Student: What are we starting from?

Tutor: A 64-residue minibinder and its target, a VRR-NUC domain-containing protein from Veillonella. None of these binders has been made or tested, so every structure and outcome here is computed.

Target: MIEKDIERWLGIQLKKLGCIYMKFVSPGNDGVPDRIVVLPGGSVIFVELKDKKGVLMANQRIQVARLRKQGALVFVITGMVEAKLFVDDMERVIHELSSTRIPGNSHTTNH

Starting design: MRRRRRRVLKELIDILLRMYRRRLAELASASPEDAEDVEEEREEILEDIKFLEKRMEKVKEEEQ

Computed backbone of the complex, before any changes:
């Protein structure tokens, strides 16, 4: 499984959960995480995806550390197994966010 | 809503901590020829865990 396939799958799953999944590009700041993810409710995380054999390069480690020191959450996800676990966790978090709503609104069709 | 966003923040930090703890367990099985790189990575992970745990504690205090 190559990195591109895992990335495509992850984007599809996160969008199904209601997230915005965008490419992040910062000219002059090589190594920034590839993706910004905005959850329902407005929370923002950064995501870097690697296949099982991929490692962070030195410039990537520097940029991730900078973001984390500012309080940003950066997820470096390695391989398909970890990506699936991440999606399961995200689904649980997003579902719990939705559970504060009362199911089944009352509708009145009075004349 | 601040309470809802604080709750999401705690859950996201927990996800990240679980990922780090899994990686820490994986490093324990590394080969001897990678020992120096493994130790450096282990130290970085432990520092990140400490930072995230401290951040989690602050978030919980703000809820009280």
């Amino acid at each position: 499984m190559i990195e591109k396939d895992i990335e495509r799958w992850l984007g599809i799953q996160l969008k199904k959960l209601g997230c915005i999944y965008m490419k992040f590009v910062s000219p002059g700041n090589d190594g920034v995480p590839d993706r910004i993810v905005v959850l329902p409710g407005g929370s923002v995380i950064f995501v870097e995806l690697k296949d099982k054999k991929g490692v962070l390069m030195a410039n990537q480690r520097i940029q991730v550390a900078r973001l984390r020191k500012q309080g940003a959450l950066v997820f470096v996800i390695t391989g398909m197994v970890e990506a699936k676990l991440f999606v399961d966790d995200m689904e649980r978090v997003i579902h719990e966010l939705s559970s504060t709503r009362i199911p089944g609104n009352s509708h009145t069709t009075n004349h | 809503m601040r309470r809802r966003r604080r709750r999401v923040l705690k859950e996201l930090i927990d996800i990240l901590l679980r990922m780090y703890r899994r990686r820490l367990a994986e490093l324990a099985s590394a080969s001897p020829e990678d020992a120096e790189d493994v130790e450096e990575e282990r130290e970085e992970i432990l520092e990140d865990i400490k930072f995230l745990e401290k951040r989690m504690e602050k978030v919980k205090e703000e809820e009280q």

Student: How does the binder sit?

Tutor: Its first helix lies across the target's strands and an adjoining helix. Binder Leu9, Leu12, Ile15, Leu16 and Met19 cover a hydrophobic patch that includes target Leu73 and Phe75. Around it, binder Glu11, Arg18 and Arg23 form salt bridges with target Arg92, Asp89 and Glu82, respectively. From the binder's second helix, Asp48 pairs with target Arg68, and Arg55 hydrogen-bonds to the backbone of target Gly71. This is our working design until a variant improves on it.

Student: Is the target predicted to be bound less tightly after L12F/R18Y/R55I?

Tutor: Yes, far less tightly, with no reliable placement of the binder. Its Leu12 fits among target Leu39, Ile45, Leu73 and Phe75, where a rigid ring may be too bulky. Tyrosine also lacks Arg18's charge, and isoleucine cannot make Arg55's hydrogen bond, so the blame could be shared.

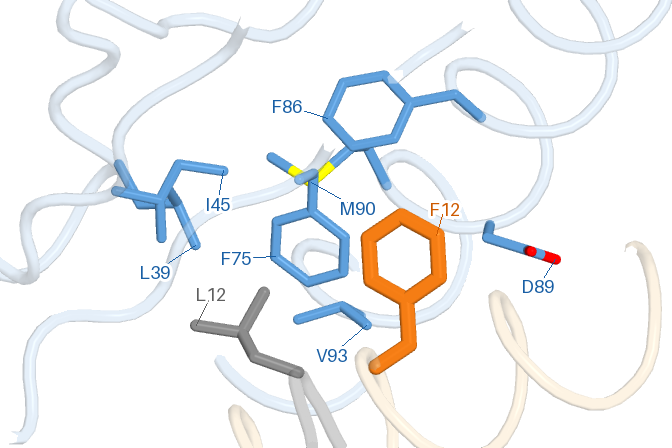
L12F near target Leu39, Ile45 and Phe75, with the old side chain gray, the new one orange and target residues blue. Here and below, any dashes link polar atoms that lie close in one sampled model; a bond that most other predictions lack is treated as absent in the text.

Student: How is predicted binding affected by L9M/I15K/R22Y?

Tutor: Very negatively, and the model cannot settle on a complex. In the working design, binder Leu9 rests on target Leu73, Ile15 on target Phe75 and Asp89, and Arg22 on target Leu85. Lysine at 15 may push a charge against the hydrophobic patch, though that change isn't isolated.

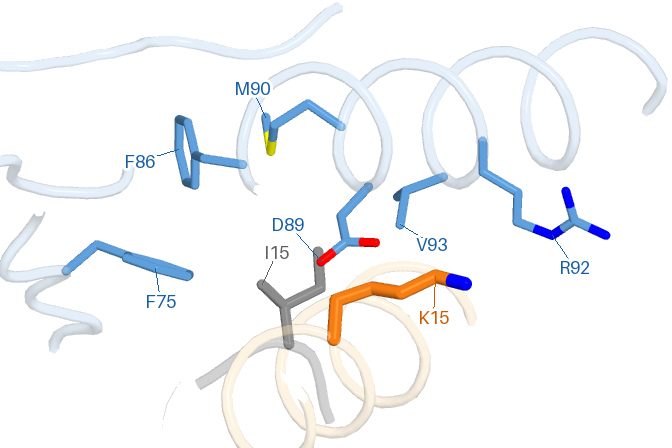
I15K beside target Phe75, Phe86 and Asp89.

Student: Does R4Q/M19Q/R55Q reduce modelled binding?

Tutor: No, it holds about level. Binder Gln4 still lies on target Leu97, without arginine's like charge near target Arg101, and Gln55 keeps the bond to target Gly71. Gln19 only grazes target Phe75 and Ile77, which methionine packed against. Small gains and losses may cancel.

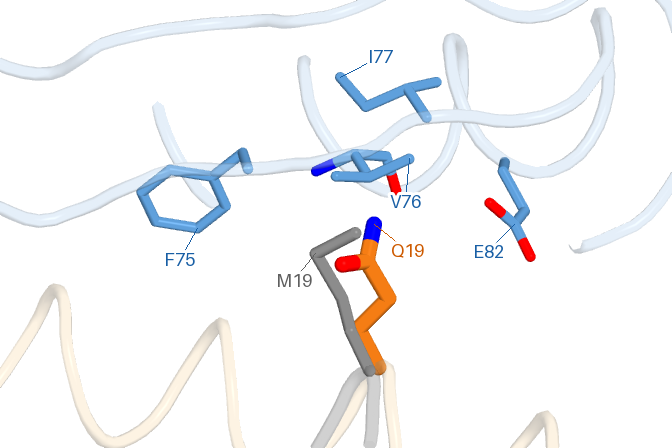
M19Q with target Phe75, Val76, Ile77 and Glu82.

Student: Should we expect a looser hold after L12V/L16A/R18K/R55K?

Tutor: Yes, the prediction is weaker. Binder Val12 still touches target Leu73 and Phe75 but falls short of Leu39 and Ile45, and Lys18 loses the bridge to target Asp89. Binder Ala16 and Lys55 keep their predecessors' contacts, which suggests the cost lies at 12 or 18.

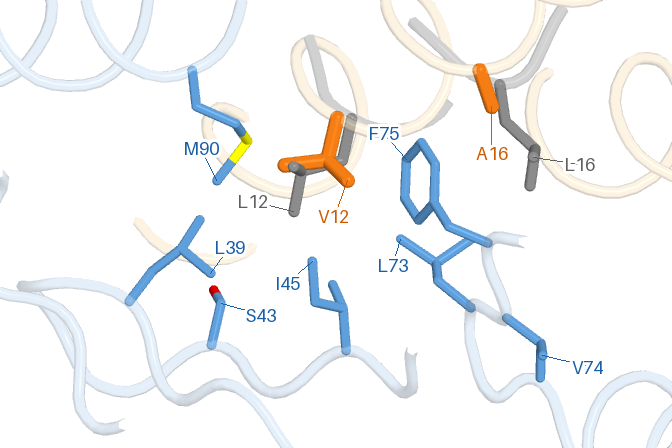
L12V and L16A near target Leu39, Ile45, Leu73 and Phe75.

Student: What does R5L/R18E/R22L/R55K do to predicted binding?

Tutor: It weakens it. Binder Glu18 cannot pair with the equally negative target Asp89, Leu22 leaves target Leu85, and the bridge from binder Glu11 to target Arg92 goes too. Binder Leu5 remains marginal and Lys55 still bonds to target Gly71, so the losses along the target helix are the likelier cause.

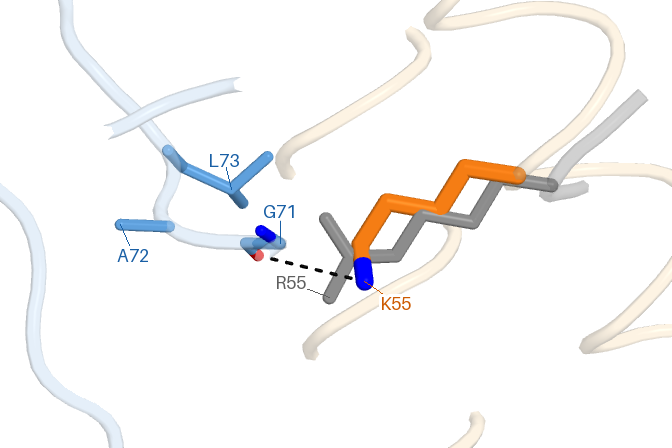
R55K beside target Gly71, Ala72 and Leu73.

Student: Does E11I/M19Q/F51H/R55M reduce expected binding?

Tutor: Yes, it reduces it. Binder Ile11 stays on target Val93 but cannot pair with Arg92, and Met55 lies against target Gly71 and Leu73 without a hydrogen bond. Binder Gln19 packs poorly, and His51 loses a faint touch on target Arg68. Hydrophobic contact apparently doesn't make up for these combined losses.

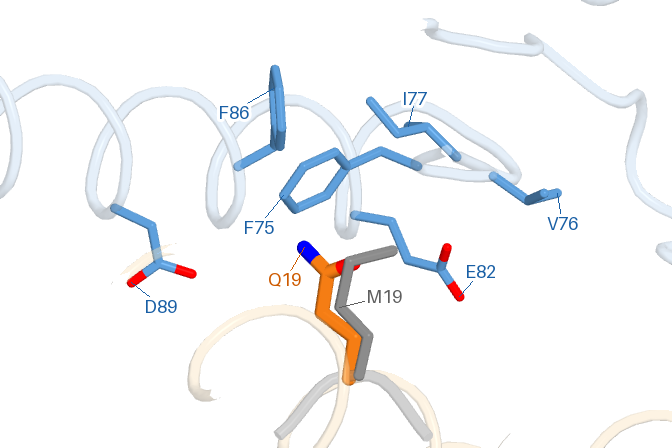
M19Q with target Phe75, Val76, Phe86 and Asp89.

Student: Is the target predicted to be held less tightly after R4T/L9M/I15R?

Tutor: Yes, much less, and no dependable complex emerges. Threonine shortens the binder side chain lying on target Leu97, and arginine at 15 brings a charge toward target Phe75. That echoes I15K, but both variants also carry L9M, so I can't separate positions 9 and 15.

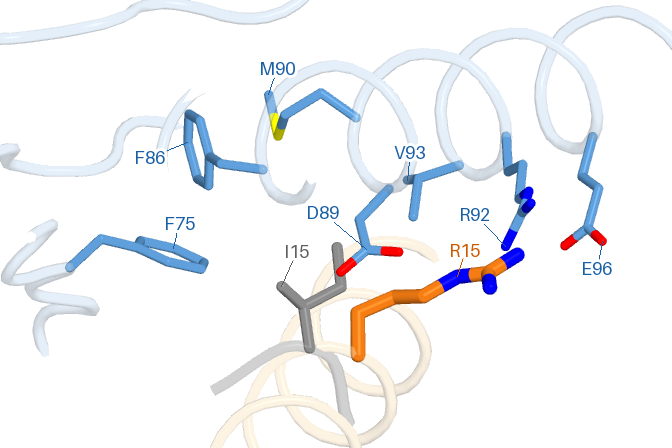
I15R near target Phe75, Asp89 and Arg92.

Student: How is modelled binding affected by E11D/L16G/Y20L/D48V?

Tutor: It isn't, really. Yet binder Asp11 loses the bridge to target Arg92, Gly16 hardly reaches target Phe75, and Leu20 and Val48 give up the polar bonds to target Arg68. Binder Val48 packs against that arginine instead, and Ile15 gains target Phe86. The contacts don't fully explain the tolerance, but those polar bonds look dispensable.

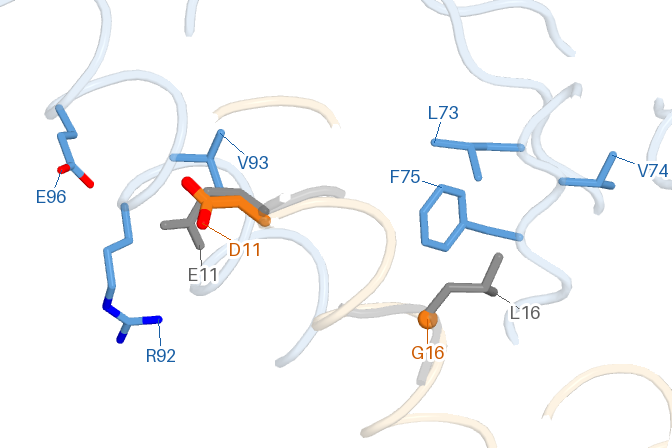
E11D and L16G with target Phe75, Arg92 and Val93.

Student: Does R4N/R5I/L9F/L12V reduce predicted binding?

Tutor: Yes, sharply, leaving the binder's position uncertain. Valine at 12 has already appeared in a weaker prediction, and now a bulky ring replaces binder Leu9 on target Leu73. Reshaping both may spoil the fit to the strands, though the changes at 4 and 5 could contribute.

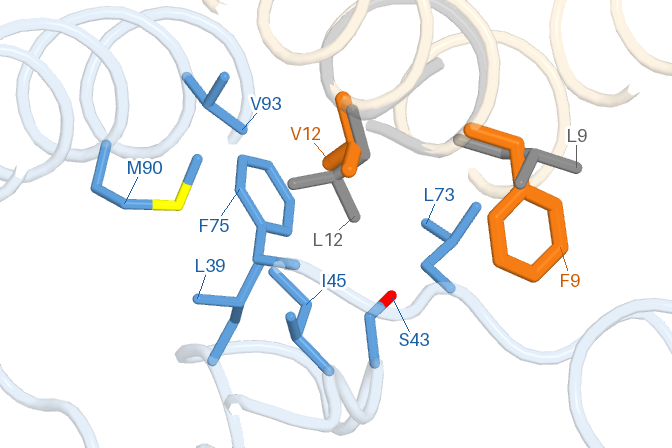
L12V and L9F near target Leu39, Ile45, Leu73 and Phe75.

Student: Is a looser complex expected after L9M/L16F/R55H?

Tutor: Yes, far looser in the prediction. Binder Met9 and His55 keep the old contacts, and Phe16 reaches target Phe86 as well as Phe75. However, binder Leu12 and Ile15 lose target Phe75, and Met19 loses target Ile77. The ring may wedge its neighbours off the patch, although L9M is again a suspect.

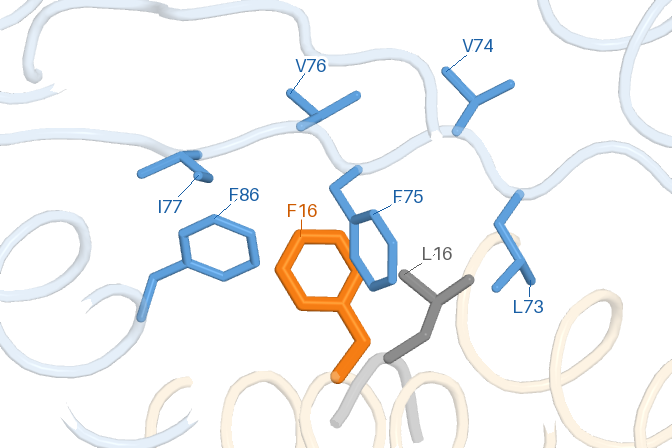
L16F beside target Phe75, Ile77 and Phe86.

Student: How does predicted binding respond to R4Q/K10E/E11I/R55E?

Tutor: Negatively. Binder Gln4 adds a hydrogen bond to target Thr100, and position 10 stays off the interface. But Ile11 forfeits the bridge to target Arg92, and Glu55, unable to donate a hydrogen bond, leaves target Gly71. Since Asp11 lost the same bridge in a tolerated variant, I suspect position 55 more.

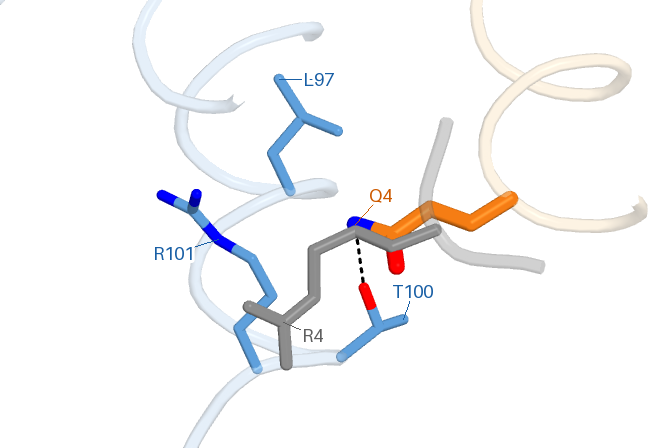
R4Q with target Leu97, Thr100 and Arg101.

Student: Does E11I/L12D/L16W reduce modelled binding?

Tutor: Yes, severely, with no trustworthy arrangement of the chains. Aspartate at binder position 12 would bury a charge among hydrophobic side chains, which is usually costly. Tryptophan at 16 may crowd target Phe75, and Ile11 removes the partner of target Arg92.

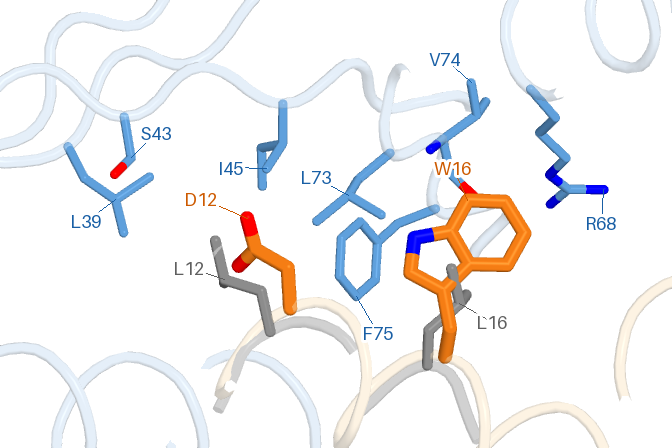
L12D and L16W near target Ile45, Leu73 and Phe75, with the variant laid onto the earlier design's pose.

Student: Is the target predicted to be bound less tightly after L16P/M19Q/R55Q?

Tutor: Yes, far less, and the binder finds no convincing position. Both glutamines were tolerated alongside R4Q, which points to proline. It lacks the backbone hydrogen a helix needs, so it probably distorts the binder's first helix right over target Phe75.

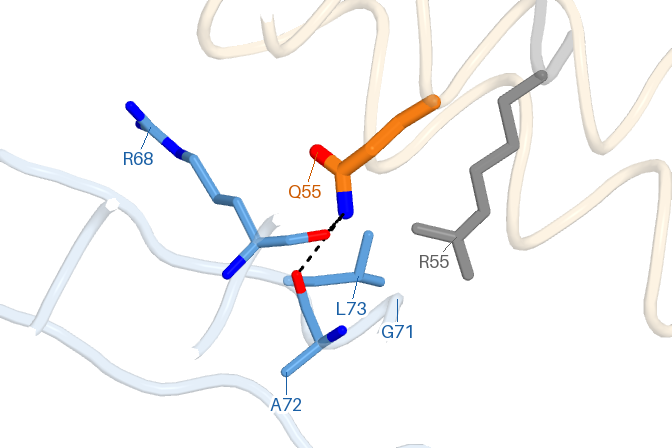
R55Q near target Arg68, Gly71 and Leu73.

Student: How is expected binding affected by R4K/R18K/E44K/R55K?

Tutor: Hardly at all. This time binder Lys18 keeps the bridge to target Asp89, and Lys55 keeps the bond to target Gly71, so lysine seems able to stand in at both. Binder Lys4 only brushes target Leu97, and Lys44 lies against the like-charged target Arg61, with no evident net cost.

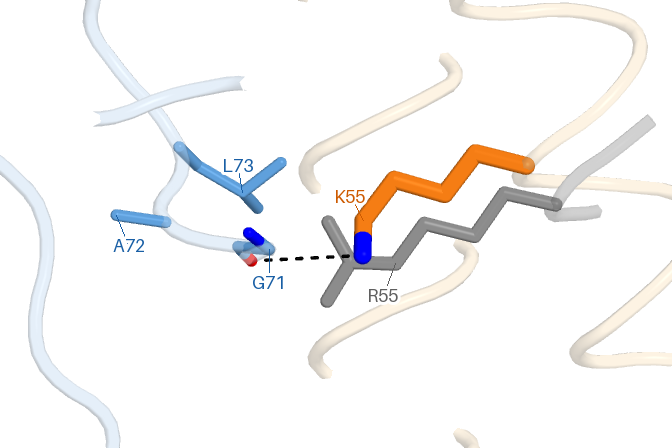
R55K with target Gly71, Ala72 and Leu73.

Student: Does M1S/R2A/R4Q reduce predicted binding?

Tutor: No, it increases it, and this becomes the working design. Binder Gln4 stays on target Leu97, bonds to Thr100 and removes a positive charge near Arg101, although binder Met19 slips off target Ile77. Positions 1 and 2 make no lasting target contact. Glutamine is a plausible contributor, but earlier variants containing it didn't improve, so the credit goes to the set.

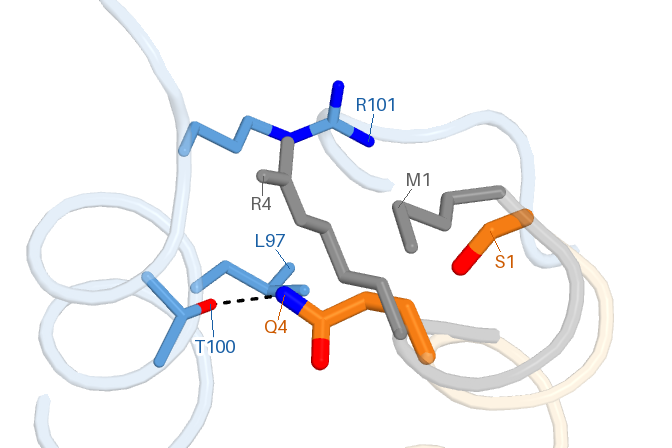
R4Q and M1S, with target Leu97, Thr100 and Arg101.

Student: From that design, do we expect a looser hold after D48N/F51Q/R55Q?

Tutor: No, the prediction is about equally tight. Binder Asn48 turns the salt bridge with target Arg68 into a hydrogen bond, Gln51 gives up phenylalanine's packing on that arginine, and Gln55 still bonds to target Gly71. These positions don't seem to need their charges. We keep the working design.

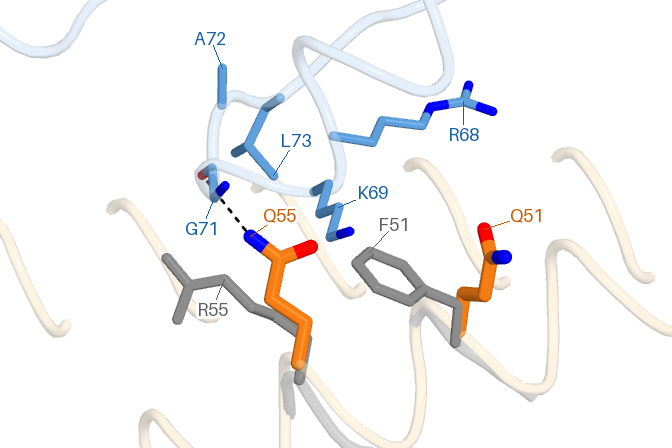
R55Q and F51Q near target Arg68, Gly71 and Leu73.

Student: How is modelled binding affected by R5A/I15S/R23S/E44A?

Tutor: Negatively. Binder Ser23 loses both the bond to the backbone of target Val76 and the bridge to Glu82. Ala44 drops a bridge that binder Glu44 makes to target Arg61 in this working design, and Ala5 loses only glancing contacts. Binder Ser15 bonds to target Asp89 and still touches Phe75, but Leu12 loses that ring. The shorter side chains probably give up too much together.

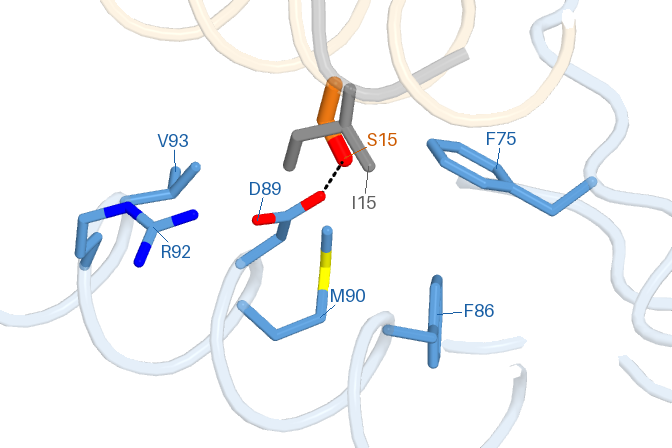
I15S beside target Phe75, Phe86 and Asp89.

Student: Does L12M/E47Q/D48L/F51Q reduce predicted binding?

Tutor: No, it increases it, giving a new working design. Binder Met12 keeps target Ile45, Leu73 and Phe75, and trades Leu39 for Met90 and Val93. Its long, flexible chain may suit the gap between the target's strands and helix. Binder Leu48 and Gln51 largely let go of target Arg68, and position 47 stays clear of the target. Methionine is the tempting explanation, but it isn't tested alone.

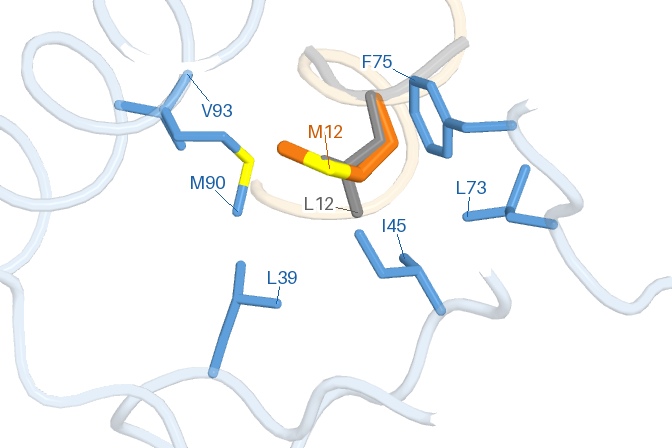
L12M among target Ile45, Leu73, Phe75, Met90 and Val93.

Student: Is the target predicted to be bound less tightly after M12L/E41Q/E44N?

Tutor: Yes, far less tightly, and the binder sits differently. Its Leu12 now packs only on target Leu39 and Val93, away from Leu73 and Phe75. Binder Glu41 merely grazed target Lys53, Glu44 had no stable contact here, and neither replacement gains any. That supports methionine in this background, but leucine served in earlier designs, so the contacts don't explain so large a fall.

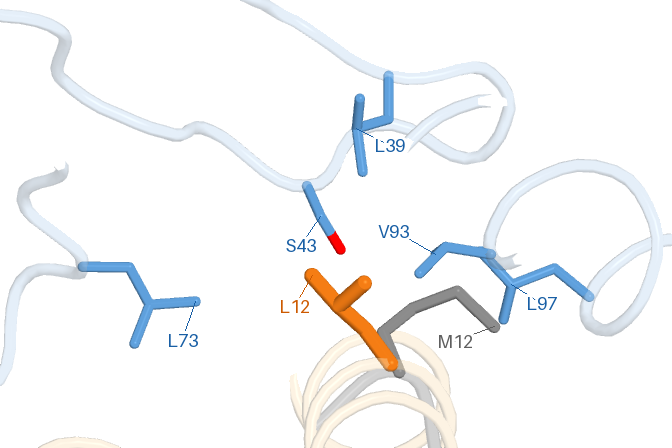
M12L near target Leu39, Leu73 and Val93, with the old binder laid onto the new pose.

Student: Which design comes out best overall?

Tutor: The one carrying M1S/R2A/R4Q and L12M/E47Q/D48L/F51Q. It is predicted to bind far better than the start, and its interface is modelled with confidence.

Final design: SARQRRRVLKEMIDILLRMYRRRLAELASASPEDAEDVEEEREEILQLIKQLEKRMEKVKEEEQ

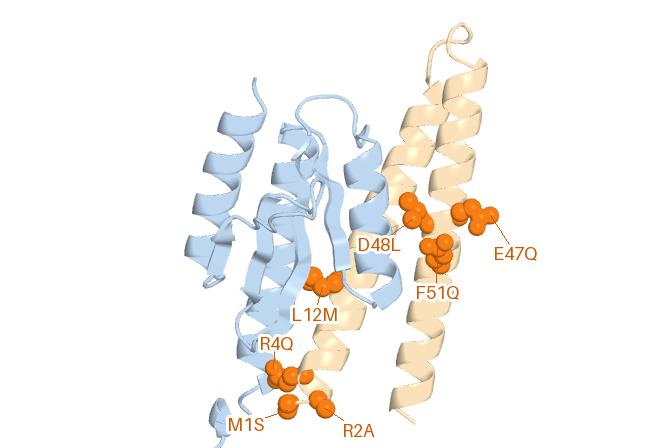
The whole final complex, with the target pale blue, the binder pale orange and side chains that differ from the start as orange spheres.

Student: So what does this target want from a binder?

Tutor: The predictions favor an unbroken helix laying hydrophobic side chains over target Leu73 and Phe75. At binder position 12 they favor methionine, which also reaches target Met90 and Val93. Around it they favor keeping Leu9, Ile15 and nothing bulkier than leucine at 16, with Val8 on target Leu97 and Met19 on target Ile77.

At the rim they favor a positive side chain at binder position 18 for target Asp89, Arg23 for target Val76 and Glu82, and a hydrogen-bond donor at 55 for the backbone of target Gly71. Glutamine suits position 4, near target Arg101, while the salt bridge to target Arg68 appears optional.

They disfavor charges at binder positions 12 and 15, valine at 12, aromatic rings at 9, 12 and 16, proline within the helix, and isoleucine at 11. Every variant that replaced Leu9 also fared badly in the predictions. Because the changes always came in groups, each of these preferences is an inference.